The target is the anti-sigma factor antagonist from Fusobacteriia.

Target sequence: MKVSYSEDKKKKVTIVKIDGEVDVYTSISLKKELNKLLEDNKNRLLINLEKVSYMDSSGLGVLVAMLKKSRKEKGNLKITNLTESIRKIFELTRLNKFFEIFNTEAEGLKSFD

Starting nanobody, numbered sequentially along the chain: QVQLVESGGGLVQAGGSLRLACIASGRTLIRLGMAWFRQAPGKEREFVAAINWSGSSTYYGESVKGRFTISRDNAKNTVYLQMNRLKPEDTAVYFCAAVIGDDDLGEDNILPVFWGQGTQVTVSS

Backbone model:
């Protein structure tokens, strides 16, 4: 699993692209990386899941925890580019109503004012 | 979808023990953690305990730590709550839930996504 970062400096949004499977082992690394962003006061996060075709409850749990933590710090966490398999998981668990989800990074960035 | 059915509730004397079971059925696309919550009359629903899918991580609310034990048997699709040294304050409807959470299943880190209908536990003096 690879994680890459970019920033939109005008909107103060950190874009996080995840590449690979997110399971019980890789989610530990993902949690550490996202926590470092929050510790660095980067609490406006856009998570691109375009290259994620598998995620278990541990991976979903990291996203839930990071959303709650970012909101406590007056930020937010939003999701873009769900693959069909991940979209089905979000719909089944109703996470599609818990997260703000966008088809593209551009749409997600616009949602941060 | 996922259906959760609790059993094992009832009336028990203070100091006694009770074992709750939660049987899961239906289809899921992912392996889920499980949790127990309880609701006493006139109170909000309170977290009791949680367990991840493998059973390797467990978490307990402070009021039950040391007295209650959560466990699971994935071959039977069942989660258990062993309740020892019961107190009248433990009187509540107990709900099991399928939860999403990372390796830190504390109350602030989990999201219940499916709920059972609950089972009554009454602890008398």

All effects on binding are estimated from modeled structures, and none has been tested by experiment.

Introducing D108E and F114Y into CDR3 is predicted to leave affinity about level with the starting design, our template until a mutant improves on it. The longer E108 forms a salt bridge with target K72, which D108 only grazes, and Y114 hydrogen-bonds to the backbone of target L92. Such exposed polar contacts may do little more than replace water.

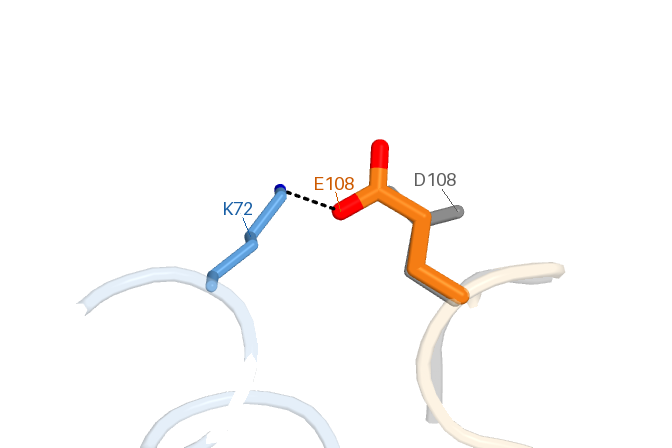
D108E beside target K72, with the old side chain in gray, the new one in orange and the target in blue. In every panel, a dashed line is a polar contact in that particular model; a bond that most other predictions lack is treated as absent in the text.

For G101K, D102L, V113T and F114I in CDR3, the prediction is that binding is down. In the template, G101 lies near target S57, S58 and G61, D102 pairs with target K31, and V113 rests on target T93. The mutant cannot be placed reliably, so its contacts are unknown. Crowding by the long lysine is one possible cause.

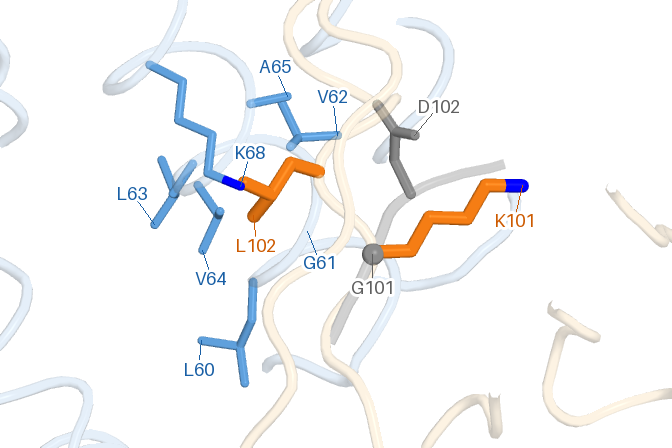
D102L and G101K laid onto the template's pose, with target L60 through A65 and K68.

Carrying L32Y in CDR1 and D103G in CDR3, the binder is expected to match the template. L32 only brushes target S57, whereas the larger Y32 packs against target T93. Position 103 has no lasting contact either way. Binder F114 settles onto target L92 while I110 loses its backbone hydrogen bond to target K68, so gains and losses may cancel.

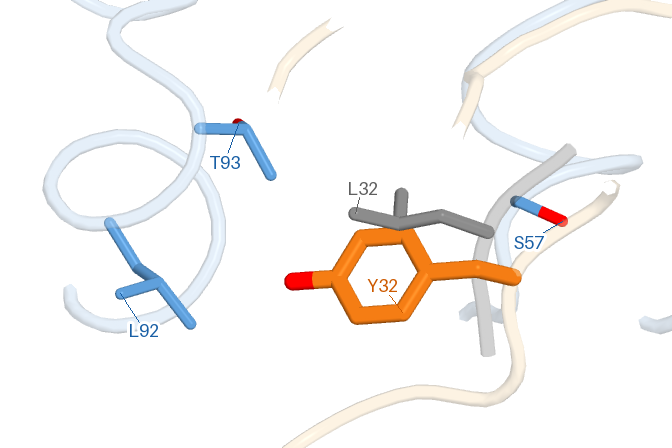
L32Y with target S57, L92 and T93.

The L29M, N109L mutant keeps its predicted affinity. In CDR1, L29 lies against target K88, I89 and L92, and methionine, similarly hydrophobic, retains the latter two. In CDR3, L109 skims target V64, A65 and K68, little more than the asparagine's light touch on A65. The template stands.

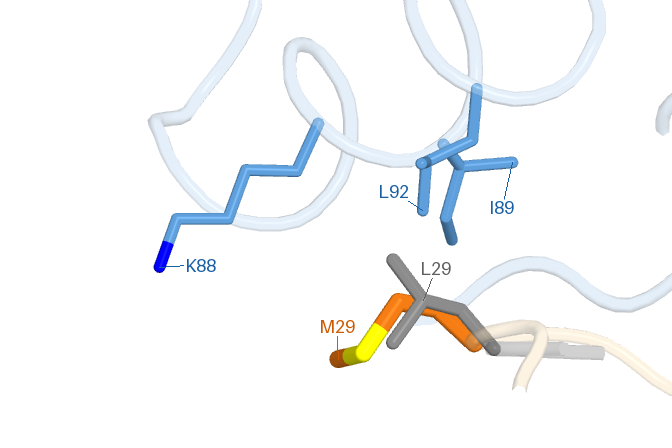
L29M with target K88, I89 and L92.

Introducing L29S, G101N, D103L and N109D leaves computed affinity about the same. The small serine gives up the leucine's packing, and N101 and D109 remain marginal. However, L103 reaches target V24, binder I30 adds target D56 and L60, and binder D104 pairs with target K31. These may offset the losses, which include the bond from I110 to target K68.

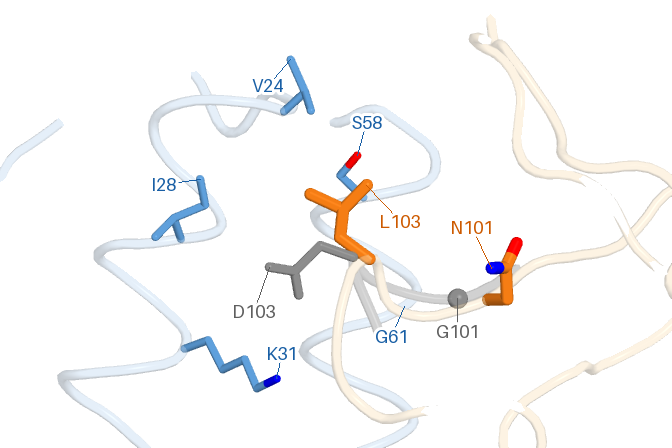
D103L and G101N with target V24, I28, K31, S58 and G61.

For R31Y in CDR1, modeled binding is flat. Arginine and tyrosine both hydrogen-bond to target S57 through their backbone, which probably explains why so different a side chain is tolerated.

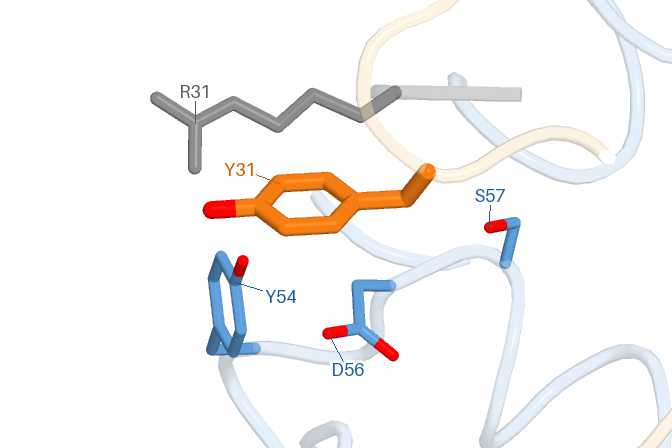
R31Y with target Y54, D56 and S57.

With D102G and G106S in CDR3, the binder is predicted to perform like the template. Glycine surrenders the packing and salt bridge with target K31 and merely skirts target S58 and G61. Neither residue at 106 engages the target. The ion pair from D102 therefore seems dispensable.

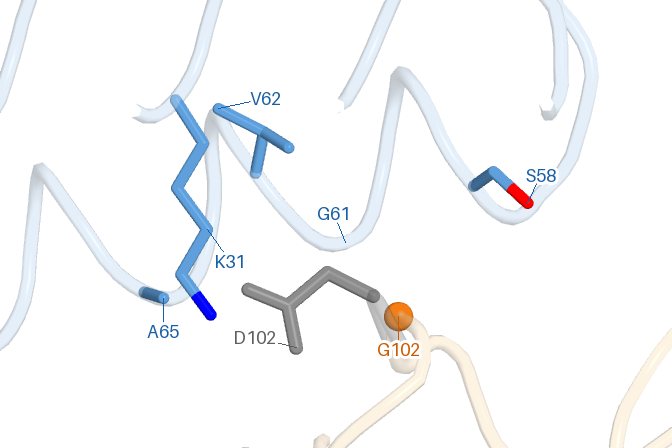
D102G with target K31, S58, G61, V62 and A65.

The L32Y, G101A mutant gains predicted affinity and becomes the template. Y32 lightly touches target L92 and T93 as well as S57, and A101 stays near target S57, S58 and G61. Binder I30 and F114 gain packing on target D56 and L92, respectively, while I110 and L111 lose their hold on target K68 and F98. The contacts offer no clear explanation. L32Y gave no gain alongside D103G, so the alanine may contribute, perhaps by stiffening CDR3, but it is not tested alone.

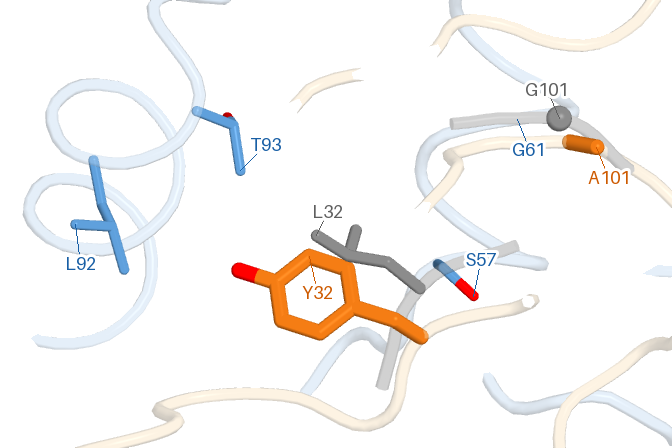
G101A and L32Y with target S57, G61, L92 and T93.

Introducing L29I and F114Y is expected to preserve affinity. The branched I29 keeps target L92 but lets go of K88 and I89. Y114 again bonds to the backbone of target L92 and also leans on target R94. Elsewhere contacts are traded: those with target K68 and F98 return, while the salt bridge this template makes from D103 to target K31 disappears. Neither mutation is kept.

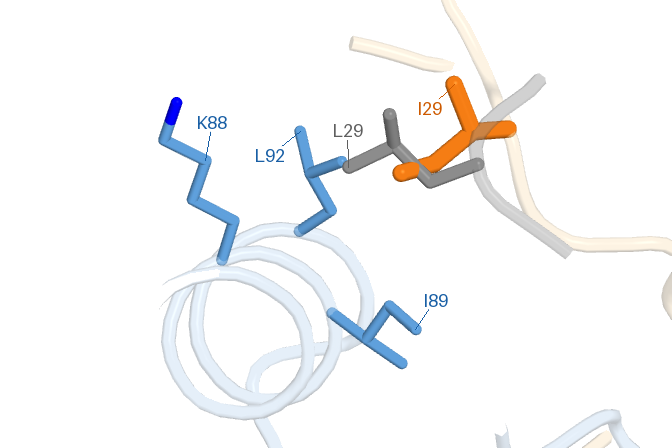
L29I with target K88, I89 and L92.

For D104W in CDR3, predicted binding is down. Both side chains only graze target K31, so the contacts do not account for the drop. Plausibly, an acid suits the lysine's neighborhood better than a large ring with nowhere to bury itself.

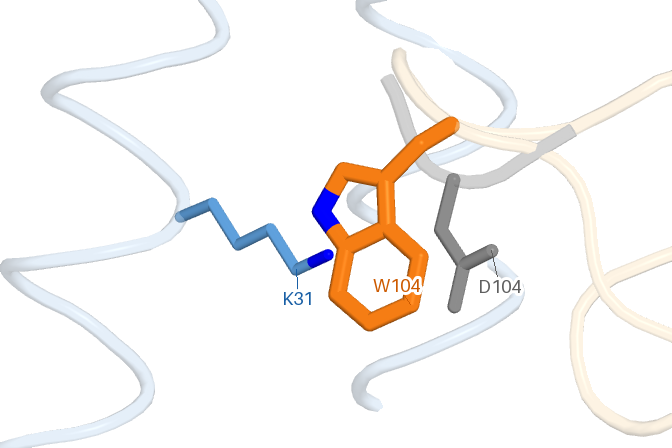
D104W beside target K31.

Carrying D103L alone, the binder equals the template in modeled binding. The salt bridge to target K31 goes, and this time leucine finds no stable partner. Binder D104 takes over the pairing and I100 adds packing on target S57, which may compensate.

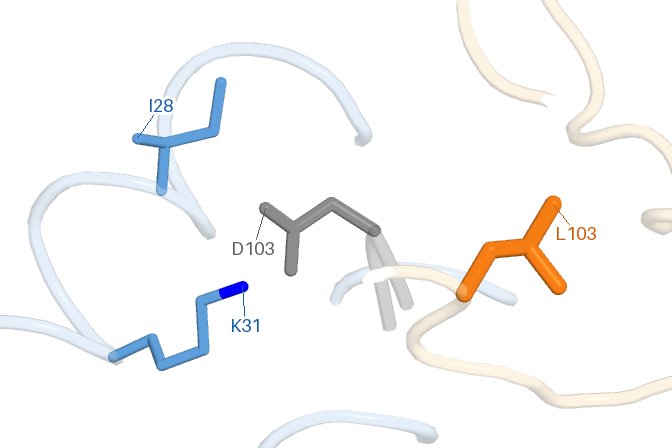
D103L with target I28 and K31.

The G33R, D104T mutant loses predicted affinity. In CDR1, the backbone of G33 hydrogen-bonds to target S57, but R33 lacks this bond and only brushes target S58. T104, like the aspartate, hardly meets target K31. Packing also shifts, with binder I30 leaving target D56 and I89, and I100 leaving target T93. Either the arginine's bulk or the missing acid could be responsible.

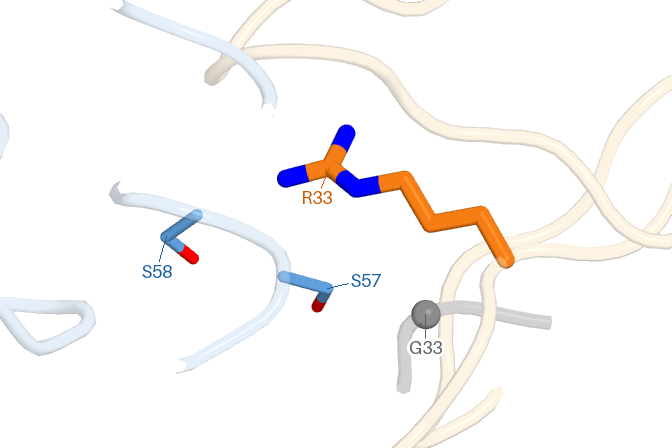
G33R with target S57 and S58.

Introducing G33A raises computed affinity, and this mutant becomes the template. The backbone bond to target S57 persists and no contact is added. Alanine allows fewer backbone conformations than glycine, so it may steady the loop while remaining small enough to fit.

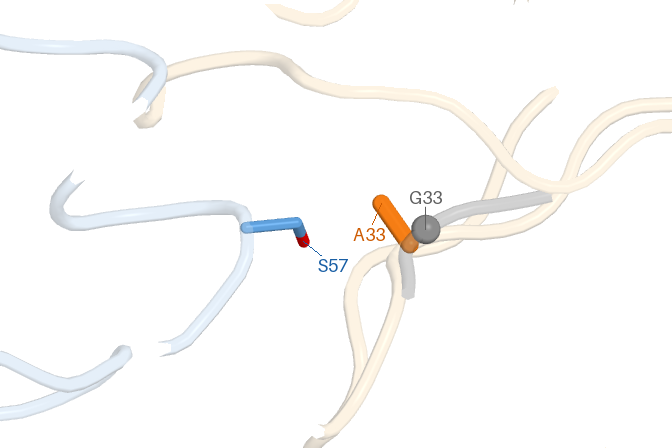
G33A beside target S57.

For L29P, I30V, D102G and V113T, the predicted call is that binding is up, and all four carry forward. P29 retains only target L92, and V30 moves from target D56, S57 and I89 to T93. G102 relinquishes target K31, G61 and V62 as packing partners, and T113 sits lightly by target T93 and R94. Binder R31 and A33 lose backbone bonds to target S57, and F114 leaves target L92. In exchange, I100 packs on target V64, D108 pairs with target K72, and I110 bonds to target K68. The binder appears to reseat itself, and no single mutation can take the credit.

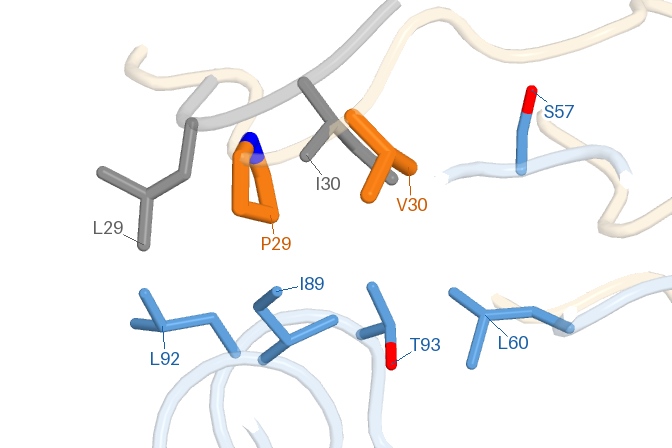
I30V and L29P, with the old binder laid onto the new pose, near target S57, L60, I89, L92 and T93.

With V30W, D108E, N109Y and F114A, the binder is predicted to fall far below the template. W30 spreads beyond target T93 onto D56, S57, L60 and I89, and Y109 keeps the contact with target A65. But E108 loses the salt bridge to target K72, A114 loses the ring's packing on target R94, and binder I100 leaves target V64. The tryptophan may wedge CDR3 out of place, though the other mutations could do their own damage. More contact at one position need not mean a better interface.

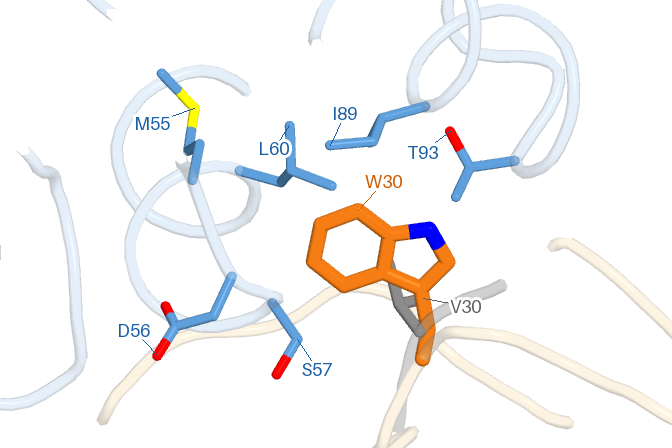
V30W with target M55, D56, S57, L60, I89 and T93.

The V30I, A101G mutant, which restores two starting residues, loses expected affinity. I30 adds target S57 and L60 to T93, while binder I100 comes off T93. G101 stays marginal and no longer reaches target S58. Crowding at 30 would fit the tryptophan result, and a loosened loop at 101 would fit the earlier gain with alanine, but the two cannot be separated.

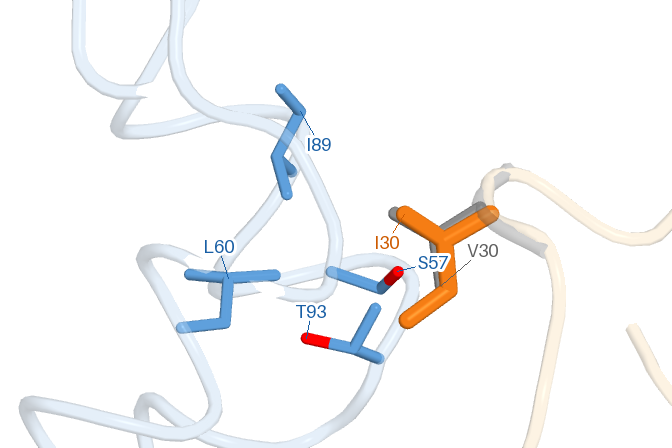
V30I with target S57, L60, I89 and T93.

Introducing D103F and G106S raises predicted affinity, and both are kept. In place of a salt bridge to target K31, F103 packs against target V24, S27, I28, S58 and V62. A broad aromatic ring suits this largely hydrophobic helical surface, on which leucine found little purchase in earlier templates. S106 makes no lasting contact, so phenylalanine is the likelier source of the gain, although it is not tested alone.

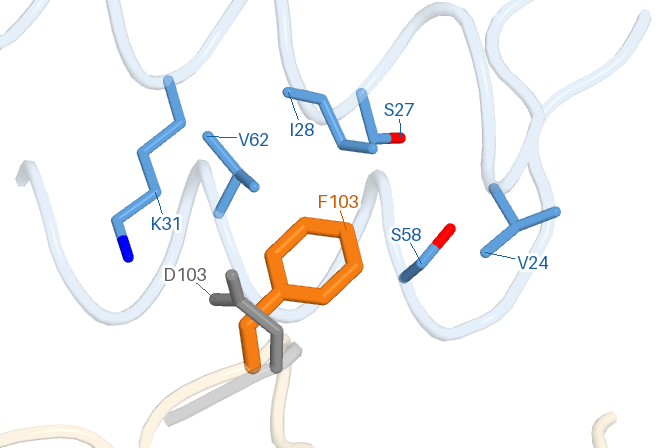
D103F with target V24, S27, I28, K31, S58 and V62.

This mutant is the best overall, with a confidently modeled interface and predicted binding far better than the start. It carries L29P, I30V, L32Y, G33A, G101A, D102G, D103F, G106S and V113T.

Final sequence: QVQLVESGGGLVQAGGSLRLACIASGRTPVRYAMAWFRQAPGKEREFVAAINWSGSSTYYGESVKGRFTISRDNAKNTVYLQMNRLKPEDTAVYFCAAVIAGFDLSEDNILPTFWGQGTQVTVSS

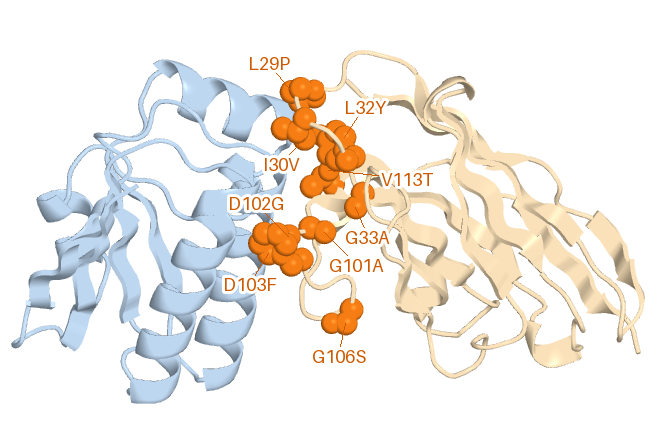
The final complex, with the target in pale blue, the binder in pale orange and side chains that differ from the start as orange spheres.

The predictions favor a binder that covers this target's helices with hydrophobic CDR3 side chains: an aromatic ring at 103 over target V24, I28 and V62, I100 on target L60 and T93, and L111 on target V64 and F98. Around these, binder D108 pairs with target K72, N109 rests on target A65, I110 makes a backbone bond to target K68, and T113 and F114 hold target R94 by a backbone bond and by packing, respectively. In CDR1, compact P29 and V30 meet target L92 and T93, while position 31 bonds to target S57 through its backbone and tolerates arginine or tyrosine.

The models also prefer alanine to glycine at binder position 33, and probably at 101. Salt bridges from 102 or 103 to target K31 appear expendable, but the acid at 104 is best retained. Tryptophan at 104 is disfavored. On the weaker evidence of combined mutations, so are long basic side chains at 33 or 101, anything larger than valine at 30 in the final pose, and removal of the ring at 114.